The target is an integrase from a Betaproteobacteria bacterium: MSRRRPKPVWERAYKGHVLWLGRQKLGKVSLAGEARYTWEAAGKAGATDDLDKAKKAVELAVLVADKQRDLFD

The starting antibody Fv, with each chain numbered sequentially, is: VH: EVQLVESGAEVVKPGASVKMSCKASGYEFDRYTMHWIKQTPGQGLEWIGAIYPDDGDTSYTQKFKVKATLTSDKSSSTAYMQLSSLTSEDSAVYFCARERHTDEEVRIYWGQGTSVTVSS VL: DIVMTQSPASLTVSLGQRATISCRASKSLNSDLASEIHWYQQRPGQPPKLLIYLASKLASGVPARFNGSGSGTDFTLNIHPVEEEDAATYYCQHLGYPPFTFGSGTKLEIK

Co-folded model of the target and the binder:
Amino acid sequence: MSRRRPKPVWERAYKGHVLWLGRQKLGKVSLAGEARYTWEAAGKAGATDDLDKAKKAVELAVLVADKQRDLFD
Amino acid sequence: EVQLVESGAEVVKPGASVKMSCKASGYEFDRYTMHWIKQTPGQGLEWIGAIYPDDGDTSYTQKFKVKATLTSDKSSSTAYMQLSSLTSEDSAVYFCARERHTDEEVRIYWGQGTSVTVSS
Amino acid sequence: DIVMTQSPASLTVSLGQRATISCRASKSLNSDLASEIHWYQQRPGQPPKLLIYLASKLASGVPARFNGSGSGTDFTLNIHPVEEEDAATYYCQHLGYPPFTFGSGTKLEIK
């Protein structure tokens, strides 16, 4: 029957942050310099000077690609 | 449960090399960076370096860039550190450690330490 | 490499009083990582134990008499009231970007 679905989790990593769903890597943010972040997820990528914006860009890309509304509830 | 089991104590001669291991279990080895830390009575804890097993990327404190070489073997979930050109200053206890850091919690798991004695 | 300057090197405190340990980073971490300081306690013969993470958050099972504070380059660990079991060496560690260097340690003794 149904089990509670795991929710995505941000983990601090070697030189950045990774968004995980269980064992699946959904996306990442890399620290590219002082106040410089690159991100990638779901075949998309970008850069920003704000960590929170980078994380939100990853989450949006994942949400759009997966179409599962409750991934981030 | 997460466990890090390090290789046994080493007694070695000056000028030799030593390679120690840290066998991980209870978690996804490739996912987390493995750290290596040196401890001596005189200098306390010193961060040596780390390896990211997924791609083998490494970083080192400048003091250790020539001294230490970090590698890993994904198939055995084992991280390795080789120390070269040993001197008495390399006599220490060497720990491996793994951190998991989320917005909700931070946990650090340590190996038991490998004692290296460089005797002249 | 970022240098973590820890003071004092040793400290003797009466039972029940306050111990204060300082740690300074040689440069400021970026604002999102300003809380990237961990504090460790190490008793003889044991591996280090995490006390404080993100500058001020208590690790699981750590008593509330341990308090971390600070930002930018200056961080403090306070222990109040000091108990006999707190005799140990304490280290700070920066965790912003590698290398993740430790402070030189502070040995706390209880008199």

All complexes here are computed models, and the binding outcomes drawn from them are predictions, not measurements.

Q: Heavy-chain Ile108 has no steady target contact, light-chain Leu33 grazes target Arg12 and Leu31, and the backbone of light-chain Leu95 hydrogen-bonds to Arg12. What follows from Ile108→Thr, Leu33→Tyr and Leu95→Thr together?

A: Predicted binding is stronger, and this variant becomes the working design. Tyr33 lies against target Arg12, His17 and Leu51 and hydrogen-bonds to His17. Thr95 keeps the backbone bond, and Thr108 remains out of contact. The tyrosine's broad ring and hydroxyl offer a likely explanation, though its effect is not isolated.

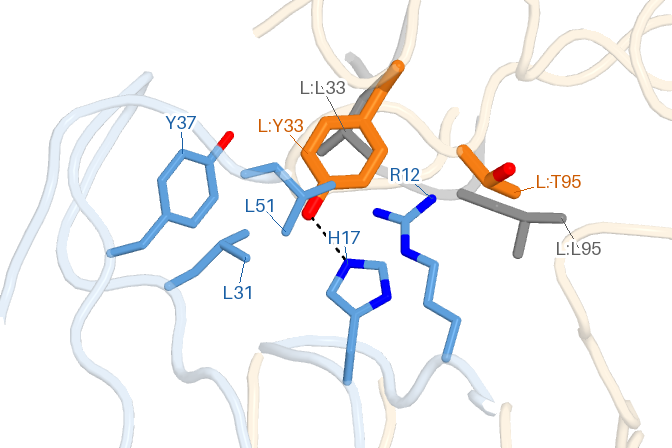
Light-chain Leu33→Tyr and Leu95→Thr, with old side chains in gray, new ones in orange, and target Arg12, His17, Leu31, Tyr37 and Leu51 in blue. Each close-up shows one of several predicted models, with close polar atoms joined by dashes; some don't hold up in repeat predictions, and the text doesn't count them.

Q: Heavy-chain Arg100 forms a salt bridge with target Glu11. Light-chain Asp32 hydrogen-bonds to target Tyr37 and touches Leu51, close to the like-charged Asp50, while light-chain Phe100 rests on target Tyr14. How does a variant with Arg100→His, Asp32→Leu and Phe100→Gln fare?

A: It is predicted to bind worse and is set aside. His100 and Gln100 only brush their partners, and Leu32 keeps target Leu51 but loses Tyr37. The lost contacts together probably outweigh any relief of charge repulsion.

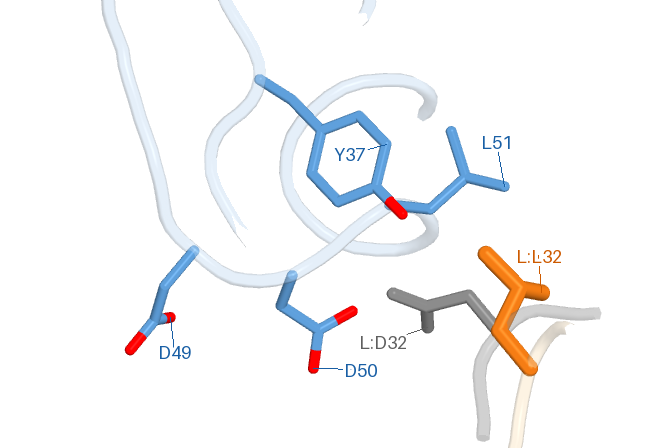
Light-chain Asp32→Leu beside target Tyr37, Asp49, Asp50 and Leu51.

Q: Light-chain Phe100 sits against target Tyr14. What does Phe100→Trp do alone?

A: The mutation is predicted to boost binding and joins the working design. Trp100 still meets target Tyr14, heavy-chain His35 now does too, and light-chain Pro98 gains contact with target Leu31. The larger ring plausibly makes a snugger pocket around Tyr14.

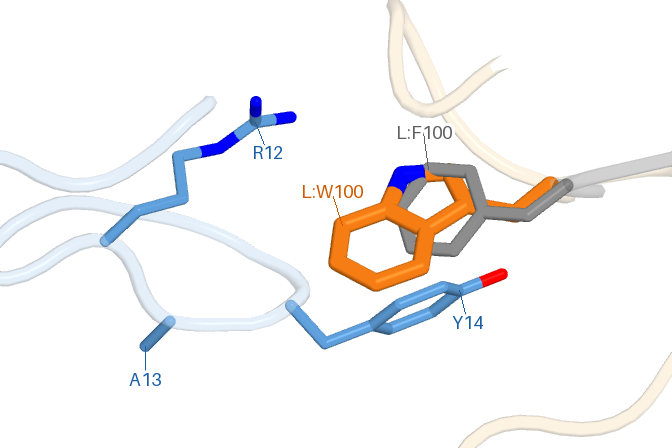
Light-chain Phe100→Trp beside target Arg12, Ala13 and Tyr14.

Q: Heavy-chain Glu99 makes no lasting contact with the target. What is the effect of Glu99→His?

A: Predicted binding is about the same, so the working design keeps glutamate. His99 is also out of contact. Some interactions appear elsewhere and others vanish, perhaps offsetting one another.

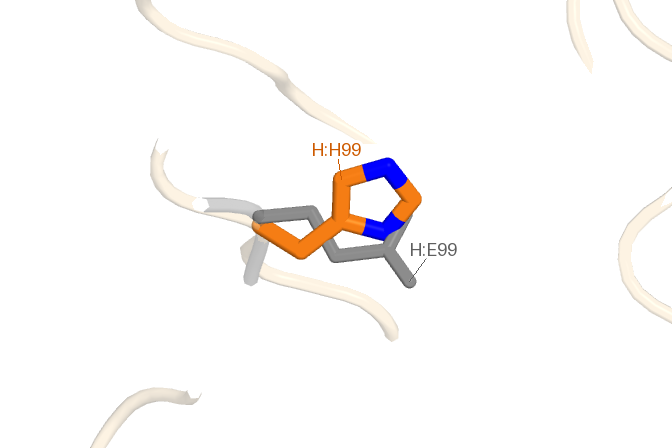
Heavy-chain Glu99→His, with no target residue near enough to draw.

Q: In the light chain, Asn30 skims target Glu34, Ala35 and Tyr37, the Gly96 backbone hydrogen-bonds to target Arg12, and Tyr97 covers target Leu31, Gly33 and Glu34. What happens with Asn30→Tyr, Gly96→Leu and Tyr97→Ser?

A: The variant is predicted to bind more weakly and is dropped. None of the new residues holds a steady target contact. Serine is probably too small to replace the ring, and leucine may disfavor a backbone shape that glycine allows.

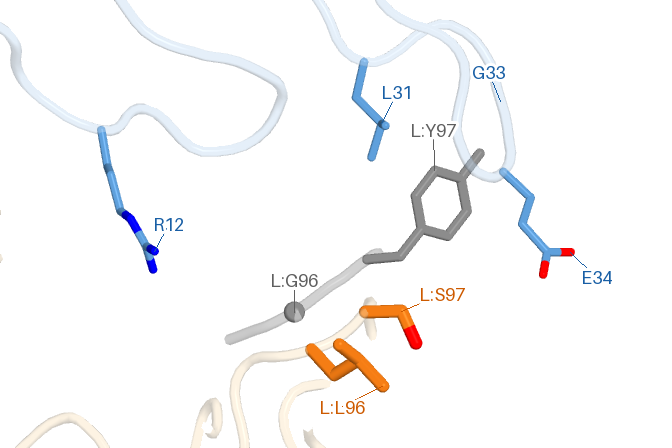
Light-chain Tyr97→Ser and Gly96→Leu beside target Arg12, Leu31, Gly33 and Glu34.

Q: Heavy-chain Tyr32 touches and hydrogen-bonds to target Glu11, and heavy-chain Asp103 grazes target Trp10 and Lys55. Light-chain Tyr33 nestles among target Arg12, His17, Leu31, Tyr37 and Leu51. Where do Tyr32→Phe, Asp103→Asn and Tyr33→Ile lead?

A: Predicted binding hardly changes, and the working design stands. Phe32 touches target Glu11 without the hydrogen bond, Asn103 remains peripheral, and Ile33 has no steady contact. The contacts do not readily explain why losing the light-chain tyrosine costs so little, although heavy-chain Tyr52 and Asp57 do gain contact with target Tyr14.

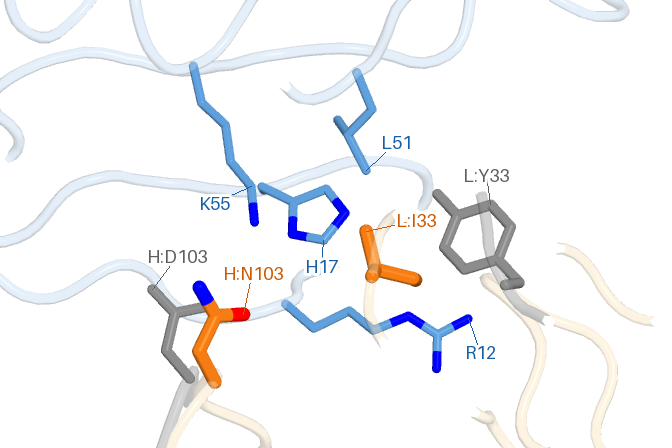
Light-chain Tyr33→Ile and heavy-chain Asp103→Asn beside target Arg12, His17, Leu51 and Lys55, with the old binder overlaid on the new pose.

Q: Heavy-chain Thr33 and light-chain Trp100 both touch target Tyr14, while light-chain Tyr33 hydrogen-bonds to target His17 within its wider patch. What comes of Thr33→Tyr, Tyr33→Phe and Trp100→Tyr?

A: By the model, this variant is far less likely to bind, and it is discarded. Light-chain Phe33 retains only target Leu31. The new heavy-chain Tyr33 meets target Ala13 and Tyr14, and light-chain Tyr100 touches Tyr14 and hydrogen-bonds to target Arg12. A reshaped Tyr14 pocket and the lost His17 bond may both contribute, although the isoleucine variant tolerates losing that bond.

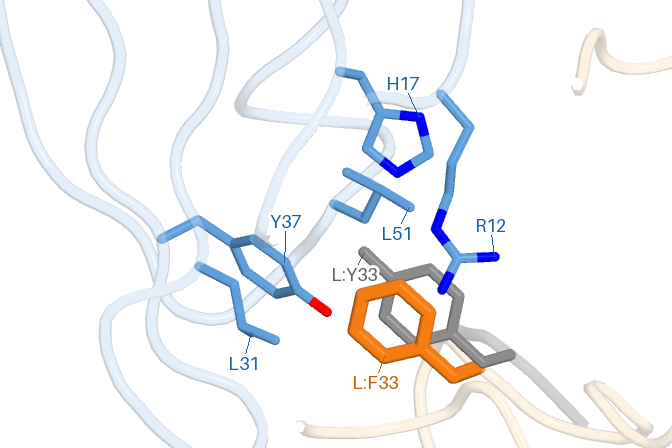
Light-chain Tyr33→Phe beside target Arg12, His17, Leu31, Tyr37 and Leu51.

Q: Heavy-chain Tyr32 hydrogen-bonds to target Glu11, light-chain Thr95 bonds through its backbone to target Arg12, and light-chain Trp100 lies against target Tyr14. How do Tyr32→Ile, Thr95→Leu and Trp100→Phe play out?

A: Together they are predicted to diminish binding, and none is kept. Ile32 scarcely reaches target Glu11, while Leu95 preserves the backbone bond. Phe100 still touches target Tyr14, but heavy-chain His35 and Trp47 no longer do. Undoing the favorable tryptophan mutation probably accounts for some of the decline.

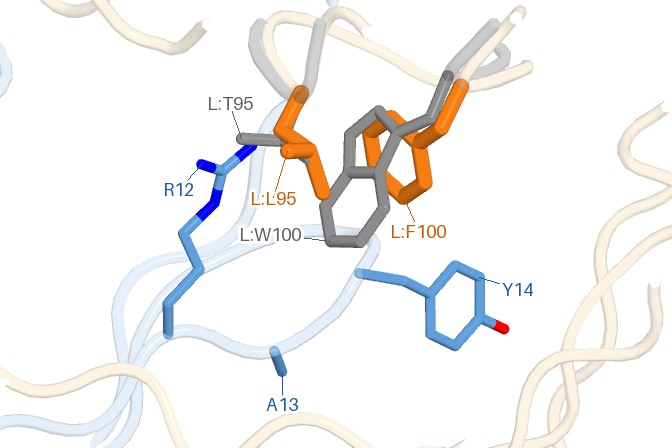
Light-chain Trp100→Phe and Thr95→Leu beside target Arg12, Ala13 and Tyr14.

Q: Heavy-chain Tyr32 offers target Glu11 both packing and a hydrogen bond. What if the only mutation is Tyr32→Lys?

A: The variant is predicted to bind about equally well, so tyrosine stays. Lys32 forms a salt bridge with target Glu11, while heavy-chain Arg100 loses its packing there. Charge pairing seems an even trade for what the tyrosine provides.

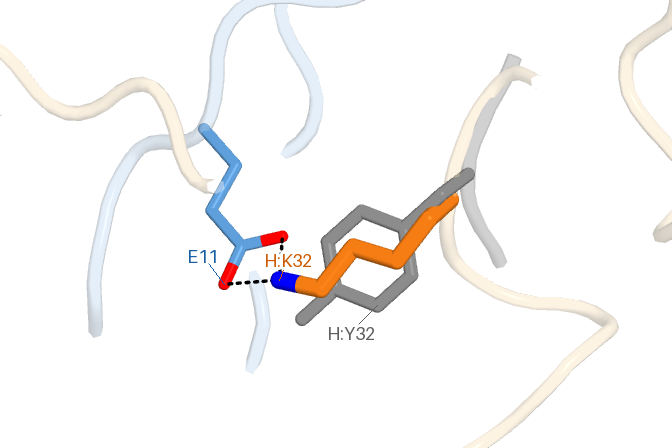
Heavy-chain Tyr32→Lys beside target Glu11.

Q: Heavy-chain Glu28 lies against target Arg23 in a salt bridge, light-chain Tyr33 fills the patch around target His17, and light-chain Trp100 contacts target Tyr14. What results from Glu28→Asp, Tyr33→Phe and Trp100→Phe?

A: Predicted binding is much weaker, and the working design is unchanged. Asp28 only skims target Arg23, and Phe33 keeps target Leu31 and Tyr37 but loses Arg12, His17 and Leu51. Phe100 has no steady contact, and heavy-chain His35 and Trp47 part from target Tyr14. Loosening both aromatic sites at once may explain the size of the drop.

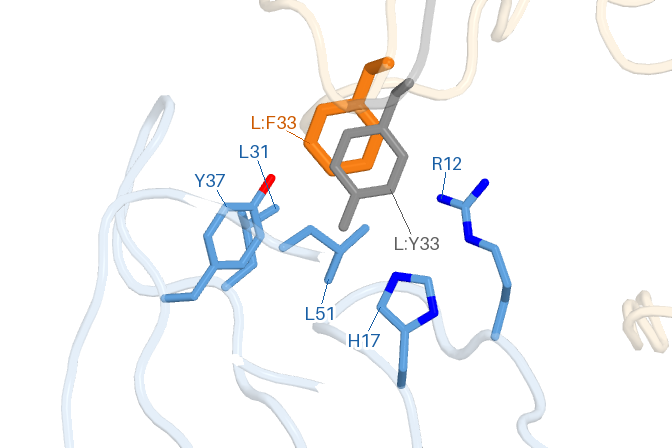
Light-chain Tyr33→Phe beside target Arg12, His17, Leu31, Tyr37 and Leu51.

Q: Heavy-chain Glu28 both touches target Arg23 and pairs with its charge. What does Glu28→Asp do by itself?

A: It leaves predicted binding essentially level and is not adopted. The shorter Asp28 keeps the salt bridge without the packing. This suggests that the previous variant's decline comes mainly from its light-chain mutations.

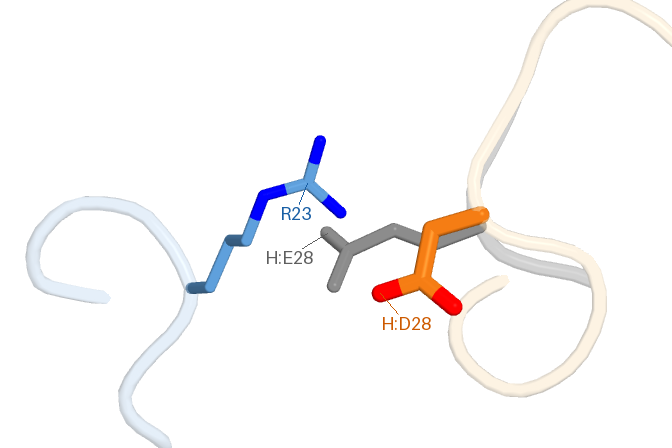
Heavy-chain Glu28→Asp beside target Arg23.

Q: In the heavy chain, Asp30 has no steady contact, Thr33 touches target Tyr14, and His101 lies against target Arg12 with a hydrogen bond between their backbones. What do Asp30→Ser, Thr33→Asp and His101→Gln bring?

A: This variant is predicted to bind more tightly and becomes the working design. Asp33 hydrogen-bonds to the backbone of target Tyr14, Gln101 preserves the histidine's interactions, and Ser30 stays out of contact. A carboxylate is a good partner for a backbone NH, making Asp33 a plausible contributor, but no variant tests it alone.

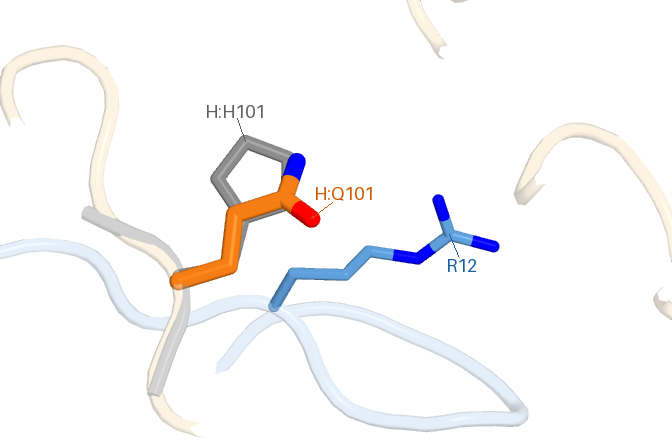
Heavy-chain His101→Gln beside target Arg12.

Q: Heavy-chain Tyr32 hydrogen-bonds to target Glu11, heavy-chain Arg107 has no lasting contact, and light-chain Pro98 rests on target Tyr14 and Leu31. How does the design respond to Tyr32→Lys, Arg107→Lys and Pro98→Gly?

A: The model makes it less likely to bind, so the mutations are left behind. Lys32 pairs with target Glu11 and hydrogen-bonds to the Arg12 backbone, while Lys107 remains out of contact. Gly98 merely brushes target Arg12, Tyr14 and Lys15. Since Tyr32→Lys alone is neutral in an earlier working design, losing proline's packing and rigidity is the likelier cause.

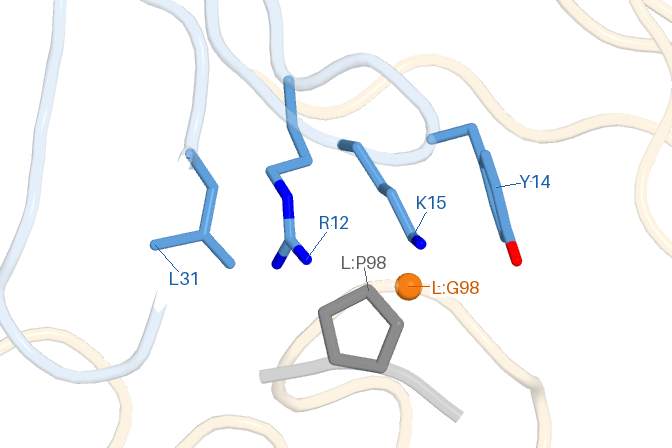
Light-chain Pro98→Gly beside target Arg12, Tyr14, Lys15 and Leu31.

Q: Heavy-chain Tyr32 and Tyr52 hydrogen-bond to target Glu11 and Lys25, respectively, and light-chain Pro98 touches target Tyr14 and Leu31. What about Tyr32→Lys, Tyr52→Val and Pro98→Gly?

A: The combination is predicted to diminish binding sharply and is not kept. Lys32 pairs with target Glu11 and touches Trp20, but Val52 has no steady contact and Gly98 makes only glancing ones. Heavy-chain Arg31 also loses its bonds to target Glu11 and Gly22. These heavy-chain losses may compound the cost of removing proline.

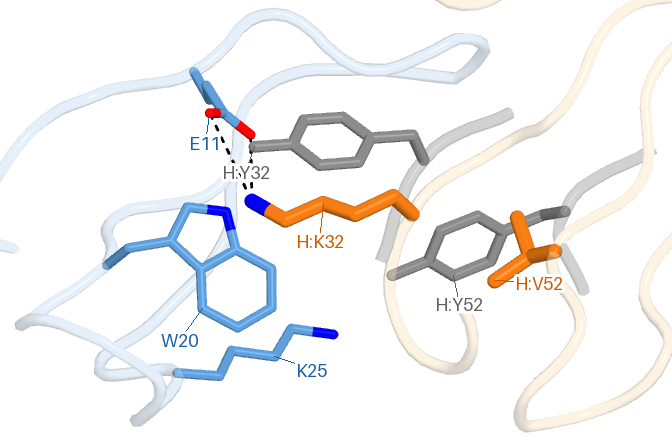
Heavy-chain Tyr32→Lys and Tyr52→Val beside target Glu11, Trp20 and Lys25.

Q: In the heavy chain, Asp54 grazes target Lys25, Arg100 forms a salt bridge with target Glu11, and Gln101 meets target Arg12 through packing and a backbone bond. What is the outcome of Asp54→Gly, Arg100→Tyr and Gln101→Met?

A: Predicted binding is much as before, and the working design is retained. Gly54 is out of contact, Tyr100 touches target Glu11 without a salt bridge, and Met101 keeps the glutamine's interactions. A new salt bridge between heavy-chain Asp103 and target Lys55 may offset the lost one.

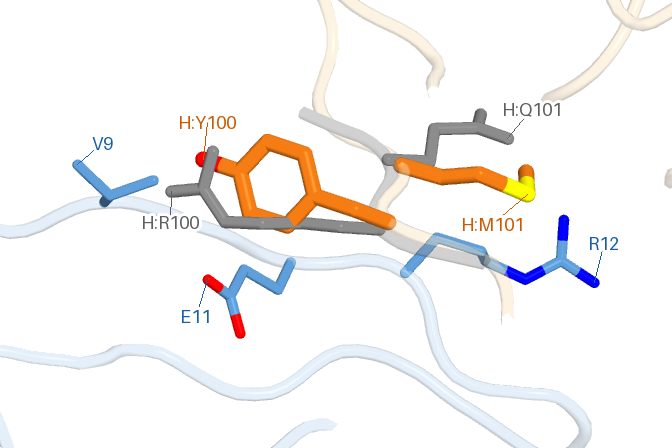
Heavy-chain Gln101→Met and Arg100→Tyr beside target Val9, Glu11 and Arg12.

The best design overall carries heavy-chain Asp30→Ser, Thr33→Asp, His101→Gln and Ile108→Thr, with light-chain Leu33→Tyr, Leu95→Thr and Phe100→Trp. It is predicted to bind far better than the starting antibody, and its interface is modelled with confidence.

Its sequence is: VH: EVQLVESGAEVVKPGASVKMSCKASGYEFSRYDMHWIKQTPGQGLEWIGAIYPDDGDTSYTQKFKVKATLTSDKSSSTAYMQLSSLTSEDSAVYFCARERQTDEEVRTYWGQGTSVTVSS VL: DIVMTQSPASLTVSLGQRATISCRASKSLNSDYASEIHWYQQRPGQPPKLLIYLASKLASGVPARFNGSGSGTDFTLNIHPVEEEDAATYYCQHTGYPPWTFGSGTKLEIK

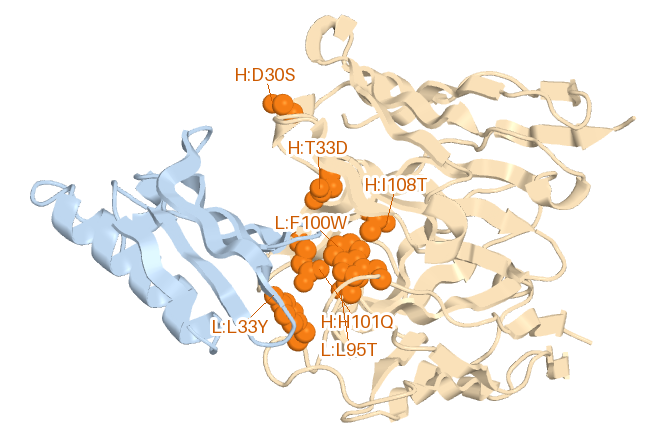
The whole final complex, with the target in pale blue, the binder in pale orange, and side chains that differ from the start as orange spheres.

The predictions favor a binder that closely grips the target from Glu11 to Lys15, especially Tyr14. Tryptophan at light-chain 100 has the clearest support, being the only mutation that improves predicted binding when tried alone. It surrounds Tyr14 together with light-chain Pro98 and heavy-chain His35 and Trp47, while heavy-chain Asp33 bonds to that residue's backbone. Target Arg12 is met by acidic light-chain Glu36 and by backbone bonds from light-chain 95 and 96 and heavy-chain 101. Those bonds survive the side-chain swaps tried at 95 and 101, but the bond from Gly96 is lost in the variant with leucine there.

On the evidence of grouped mutations, the predictions also favor tyrosines at light-chain 33 and 97, covering the target surface around His17, Leu31 and Glu34, although isoleucine at 33 is tolerated in one combination. There is more freedom opposite target Glu11, where predicted binding holds with tyrosine, lysine or phenylalanine at heavy-chain 32 and with arginine or tyrosine at heavy-chain 100. Either acidic residue serves at heavy-chain 28.

The predictions disfavor combinations that shrink light-chain Trp100, above all those that also put phenylalanine at light-chain 33. They likewise disfavor combinations that replace light-chain Gly96, Tyr97 or Pro98, particularly when the proline is lost along with heavy-chain Tyr52.